# Minibinder variants against a NadR/Ttd14 AAA domain

The target is a NadR/Ttd14 AAA domain-containing protein from Alphaproteobacteria.

Target sequence: MRIAVTGTHGVGKTTLVEDIADAANQFDAIPEPFVVFQSDAAFVNGPNTDDFEEQLDQSCDLILGSTDESDLVFDRCPIDFLAYLDVVSGAEGSEWTPSPKQLARIERTLEALDLIVFVPLLDDDEIADSIEYPELRQQVDERLKAILREDELGLVESDCSLLEVVGRRQERVATVLSRLRTES

Starting binder sequence: SREERIEFFRKMIQFLREARELIEQGDKEGFEELFKEFKDEVADDEDYYEYLEEFYEEVREEFDEFLEER

Predicted starting complex, target first:
Amino acid sequence: MRIAVTGTHGVGKTTLVEDIADAANQFDAIPEPFVVFQSDAAFVNGPNTDDFEEQLDQSCDLILGSTDESDLVFDRCPIDFLAYLDVVSGAEGSEWTPSPKQLARIERTLEALDLIVFVPLLDDDEIADSIEYPELRQQVDERLKAILREDELGLVESDCSLLEVVGRRQERVATVLSRLRTES
Amino acid sequence: SREERIEFFRKMIQFLREARELIEQGDKEGFEELFKEFKDEVADDEDYYEYLEEFYEEVREEFDEFLEER
Repeated sequence: MRIAVTGTHGVGKTTLVEDIADAANQFDAIPEPFVVFQSDAAFVNGPNTDDFEEQLDQSCDLILGSTDESDLVFDRCPIDFLAYLDVVSGAEGSEWTPSPKQLARIERTLEALDLIVFVPLLDDDEIADSIEYPELRQQVDERLKAILREDELGLVESDCSLLEVVGRRQERVATVLSRLRTES
Repeated sequence: SREERIEFFRKMIQFLREARELIEQGDKEGFEELFKEFKDEVADDEDYYEYLEEFYEEVREEFDEFLEER
């Protein structure tokens, strides 16, 4: 079972990834690309297209480089970075578009996942005062909802490959564990 | 426009998934016919046509690699 946890920053994705790996001992947690590749230059000039494009490629590397392995939970997937790229490139006055090679690679990467777990930003229940880039956070969440809930880009197969989790920390992990028992 | 970009990418993803299914079946003629139909659908937009030609080359390489491993 190969799982990716997706969501905008500051929604508790990394905690959920760690909780899944702790509760389901057969699962290994794979940190997000920024952590795995130790990108010191990330966001030197703030969130930007070049850094997110690099992380998109790195996300594909991590997931495609482990296709022979099972029971992995990835912190983020290409969908996360597509959402960030759309928002950030628009804010820069441009429209980022994947090359044909990138698009084929993104689709192949997502096909190598069994389950995408989405952690949405809740409306007015969260306090975002300490969160960096709160407007970006909101806009990315909106893009993720369009890509995942509406399947806007056609990247997510209906029903059997997407699980949206809500609630508190333990409710989120319990929802994922319940889905894993049903799928096995 | 944004809507046109979104629809184009949806069509490209659908093409990828159908093409890979044909590759798995070893149906090279079906793949070439699928690509021809898809190319005809977008023929009026030069930017999308050029993008589609590059996309075809990526998928055809995948097809050739699959056949070599079989």

All structures and binding outcomes here are predictions, with no experimental measurement behind them.

1. The mutation I13H sharply reduces predicted binding. In the starting design, I13 on the binder's first helix nestles against target L103, E107 and L155. The histidine variant cannot be placed reliably on the target, so its contacts are unknown. A polar, flat imidazole is probably a poor substitute for an aliphatic side chain between two leucines. The starting sequence remains the working design.

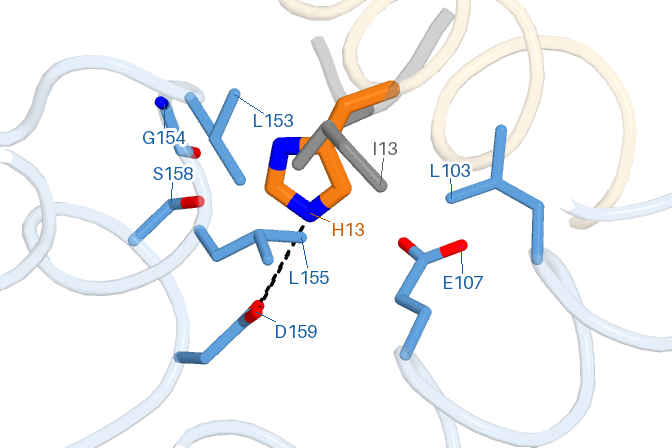
I13H near target L103, E107 and L155, with the old side chain in gray, the new one in orange and target residues in blue. Dashes in these pictures mark polar contacts in a single prediction; a bond that most other predictions lack is treated as absent in the text.

2. With R5M and R17N together, predicted affinity falls steeply. Both arginines lie on helix 1. R5 forms salt bridges with target D86 and E95, while R17 pairs with E107 and hydrogen-bonds to the backbone of G154 and L155. The variant has no dependable bound model. Removing positive charge opposite an acidic surface is a plausible cause, but either mutation could be responsible, and neither is kept.

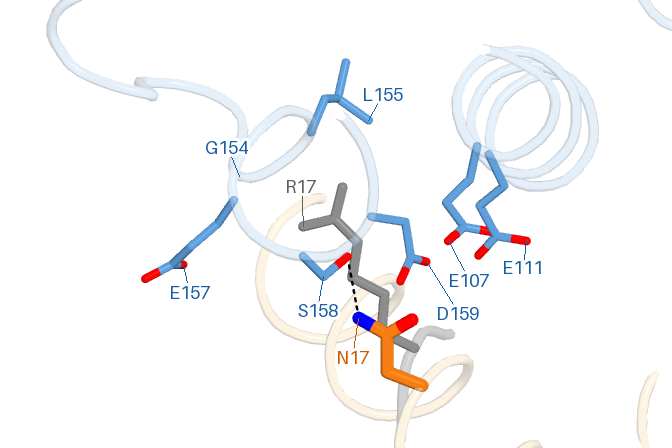
R17N with target E107, G154, L155 and nearby residues.

3. R2Q leaves predicted binding essentially unchanged. Near the start of helix 1, R2 bridges to target D86 but also sits close to the positively charged R143. Glutamine gives up both the attraction and the repulsion, which may cancel, and only grazes E95. Elsewhere, binder R5 gains a hydrogen bond to the backbone of target W96, and binder I6 loses touch with L153. The working design keeps R2.

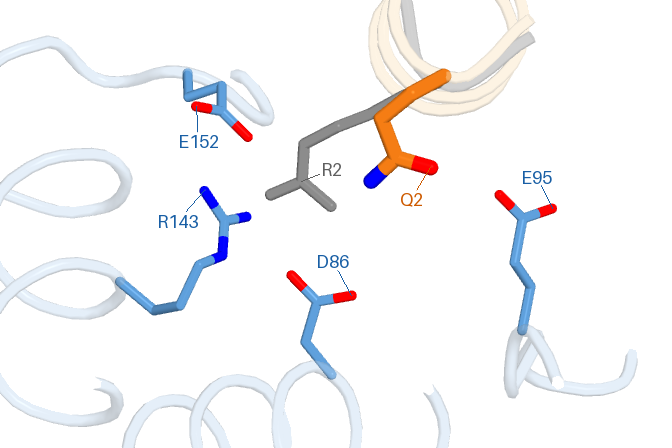
R2Q with target D86, E95, R143 and E152.

4. Combining R20N and E58V makes no appreciable difference to predicted affinity. R20, on helix 1, forms salt bridges with target E107 and E111, hydrogen-bonds to the A104 backbone and leans on R108. The shorter asparagine manages only a hydrogen bond to E107, and binder R17 also loses its salt bridge to that glutamate. On helix 3, valine keeps the contact E58 made with target K101 and adds P100. A loss at one site may be offsetting a gain at the other, though this pair alone cannot show it. The variant is set aside.

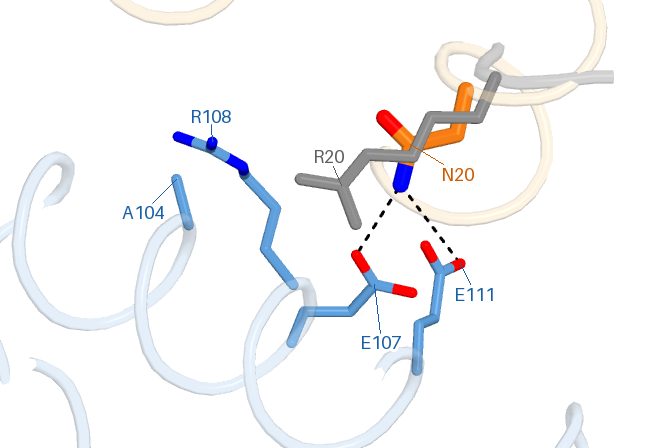
R20N with target A104, E107, R108 and E111.

5. The R10I variant is a poorer predicted binder. From helix 1, R10 lies along target loop residues E152, L153 and G154 and hydrogen-bonds to the backbone of D151 and E152. No trustworthy complex emerges with isoleucine. It is shorter and its side chain cannot donate hydrogen bonds, which probably weakens the hold on this loop. R10 stays.

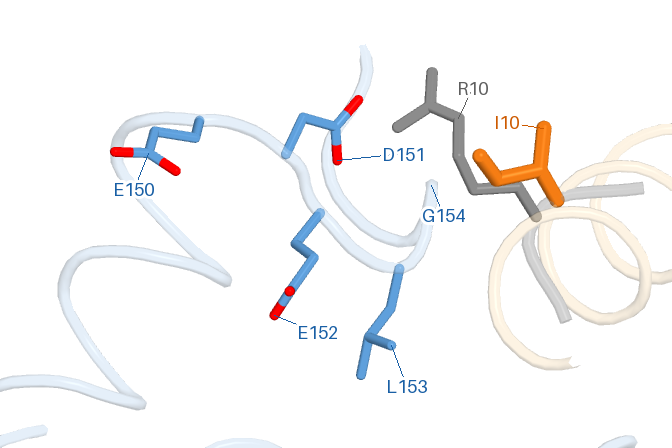
R10I beside the target stretch from E150 to G154.

6. L16Q reduces predicted binding. L16, also on helix 1, rests against A104 and E107 on a target helix, and with glutamine the binder's position becomes uncertain. The likely difficulty is that a polar amide costs more to shield from water than leucine does and gains little from an alanine neighbor. The leucine is retained.

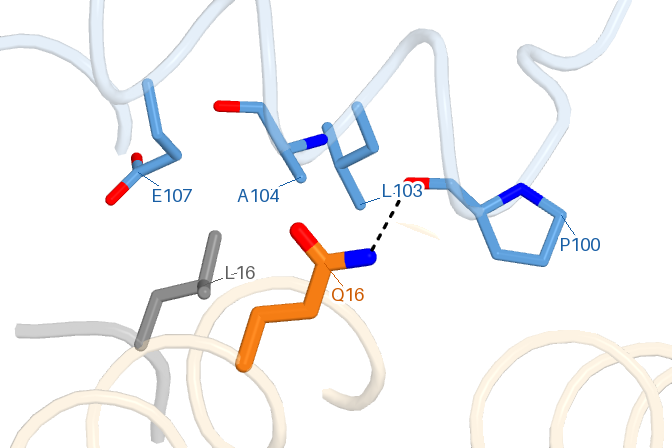
L16Q with target P100, L103, A104 and E107.

7. Predicted affinity holds about level with R5H. Histidine loses the arginine's salt bridges to target D86 and E95, but still touches E95 and adds T97. Nearby, binder F9 trades contact with T97 for L153 and L155, while binder R20 loses its hydrogen bond to A104. The salt bridges at position 5 thus appear dispensable here, hinting that R17N contributed to the loss in variant 2, although methionine and histidine are not equivalent. The working design is unaltered.

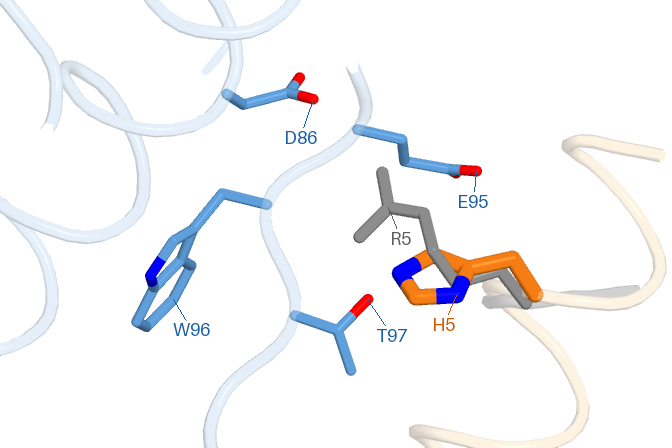
R5H with target D86, E95, W96 and T97.

8. F9Y paired with L16M gives a poorer predicted binder. The F9 ring on helix 1 sits against target T97, P98 and L103, and L16 covers A104 and E107. The model of this variant is too uncertain to supply new contacts. Tyrosine may bring a hydroxyl into a largely nonpolar site, or flexible methionine may fit less well than leucine, but the effects cannot be separated. Both mutations are dropped.

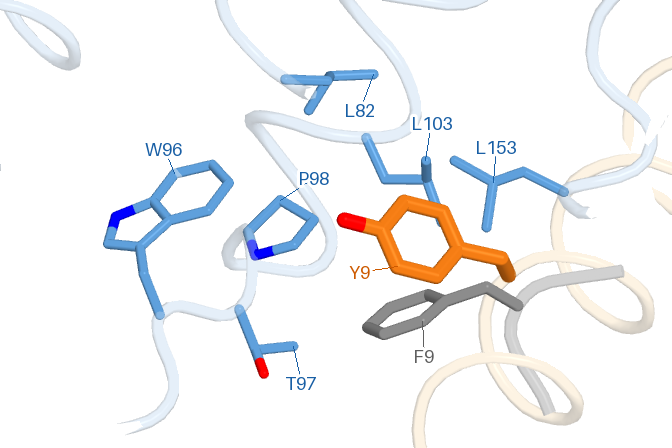
F9Y with target T97, P98, L103 and surrounding residues.

9. With E58V alone, predicted binding is improved. The glutamate on helix 3 touched target K101 without forming a salt bridge, so little seems to be lost with its charge. Valine preserves that contact and extends it to P100, whose nonpolar ring should suit a small hydrophobic partner. The result also suggests that R20N masked a benefit in variant 4. The E58V variant becomes the working design.

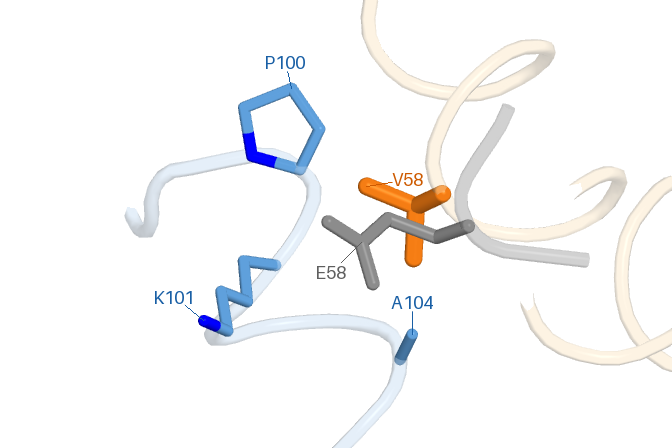
E58V with target P100, K101 and A104.

10. Predicted affinity rises with I6K. In the working design, I6 on helix 1 lies against target E152, a hydrophobic side chain facing an acidic one. Lysine maintains the contact and adds a salt bridge, and binder R5 picks up a hydrogen bond to the backbone of target W96. Better charge matching is the likely explanation. K6 is carried forward alongside V58.

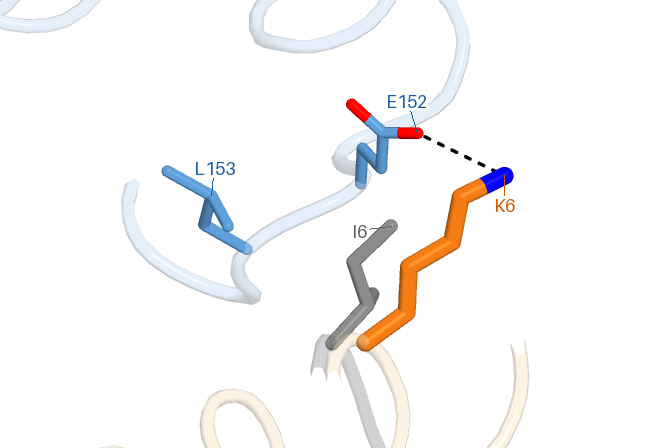
I6K beside target E152 and L153.

11. R20N, now on its own, causes a large drop in predicted affinity. Arginine had hydrogen-bonded to the target A104 backbone, formed a salt bridge with E107 and lain against R108 despite their like charges. Asparagine offers only neutral hydrogen bonds to E107 and E111. On helix 3, binder Y51 also loses contact with target P98, and F55 with A104, although R10 and L16 make small gains. Arginine's reach and charge seem to matter, consistent with the offset suspected in variant 4. R20 is kept.

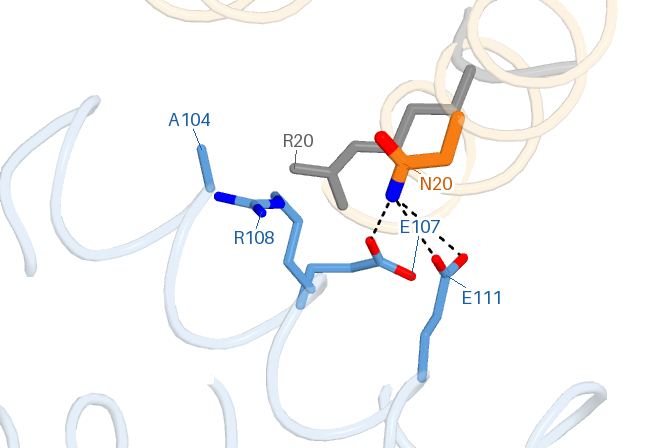
R20N with target A104, E107, R108 and E111.

12. The double mutation R17Y and R20T yields a much poorer predicted binder. Both arginines form salt bridges with target E107. R17 also hydrogen-bonds to S158 and the backbone of G154 and L155, and R20 to the backbone of A104. No convincing bound arrangement is found for the variant. Leaving E107 without either partner probably hurts, though the share due to each mutation is unknown. Neither is adopted.

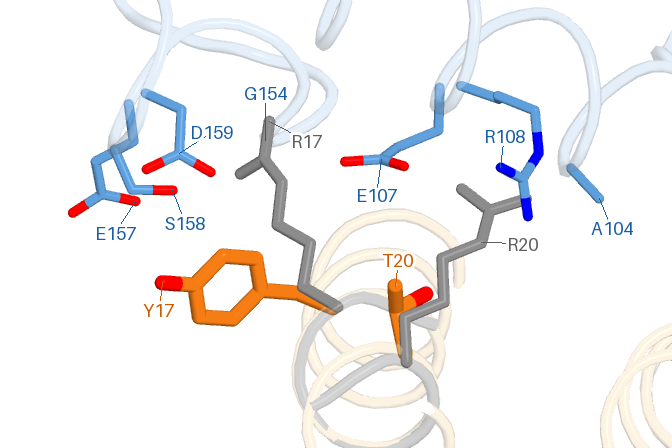
R17Y and R20T, with the variant laid onto the earlier design's pose, near target A104, E107, R108, G154 and S158.

13. Together, I13L and F55L improve predicted binding. Leucine at 13 keeps the isoleucine's contacts with target L103, E107 and L155 and adds G154. On helix 3, the smaller L55 retains P100 but no longer reaches L103 or A104. Along helix 1, R2 gains a salt bridge to target E152, R10 gains one to D151 while leaving L153, F9 shifts from T97 to L153, and R17 loses its hydrogen bond to L155. The helix may be settling more favorably against the acidic loop, but neither mutation can be credited alone. Both enter the working design.

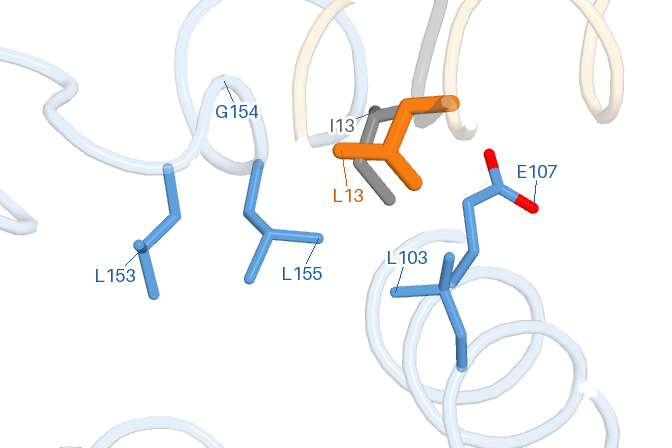
I13L with target L103, E107, L153, G154 and L155.

14. Predicted affinity falls when R5S is combined with L16M. R5 had formed a salt bridge with target E95 and hydrogen bonds to T97 and the W96 backbone, whereas serine only hydrogen-bonds to E95. Methionine keeps the leucine's contacts with target A104 and E107 and adds L103. Binder R2 and R10 lose their salt bridges to E152 and D151, while K6 gains one to E152. Serine may be too short to cover the surface that arginine or histidine can, but L16M appears in both this variant and variant 8 and could equally be at fault. The pair is not retained.

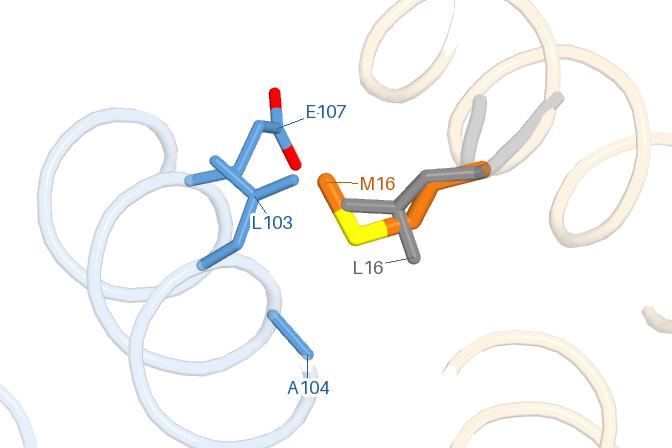
L16M with target L103, A104 and E107.

15. L13A lowers predicted affinity. Leucine spans target L103, E107, G154 and L155, but alanine touches only G154. The neighboring binder F9 also slips from L103 and L153 toward T97. Taken with I13H, this suggests that position 13 needs both bulk and aliphatic character. The working design keeps L13.

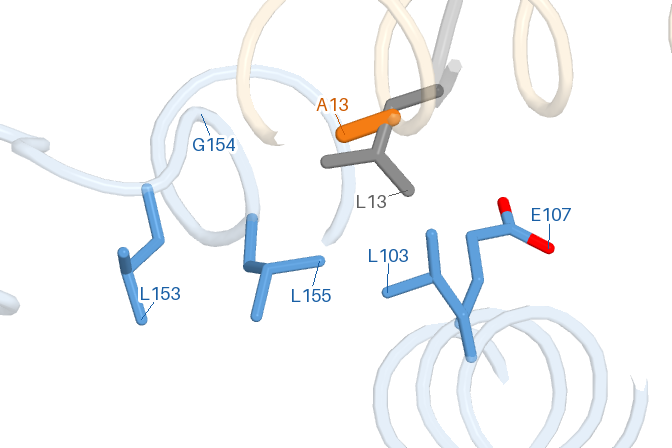
L13A with target L103, E107, L153, G154 and L155.

The best design is variant 13, which carries I6K, I13L, F55L and E58V. It is a far better predicted binder than the starting design, and its interface is modelled with confidence.

Final binder sequence: SREERKEFFRKMLQFLREARELIEQGDKEGFEELFKEFKDEVADDEDYYEYLEELYEVVREEFDEFLEER

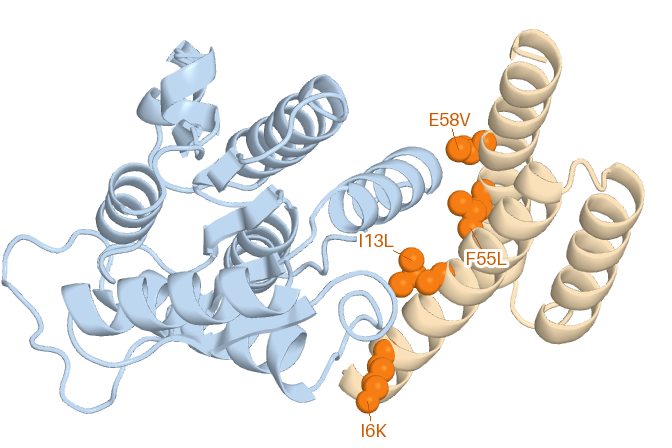
The whole final complex, with the target in pale blue, the binder in pale orange and side chains that differ from the start as orange spheres.

The predictions favor a binder that covers the target's nonpolar patch around P98, L103, A104, L153 and L155 and surrounds it with long, positively charged side chains. On binder helix 1, that means leucine or isoleucine at 13 and leucine at 16, with F9 beside them. Histidine or alanine at 13 and glutamine at 16 are best avoided. Tyrosine at 9 and methionine at 16 are suspect, but were tried only in pairs.

Around that core, the models favor arginine at 10 for the target loop around D151, arginine at 20 for E107 and the A104 backbone, and probably arginine at 17, which was never replaced alone. Swapping these for shorter or neutral residues brings no predicted gain and usually a loss. Lysine is preferred to isoleucine at 6, facing target E152, although its salt bridge is absent from the final model. Positions 2 and 5 are more forgiving, tolerating glutamine and histidine respectively in the starting design.

On binder helix 3, the predictions favor nonpolar cover for target P100, with valine rather than glutamate at 58 and with leucine accommodated at 55. Binder Y51, which hydrogen-bonds to the backbone of target P98 and S99, also supports this side of the modelled interface, but was never varied.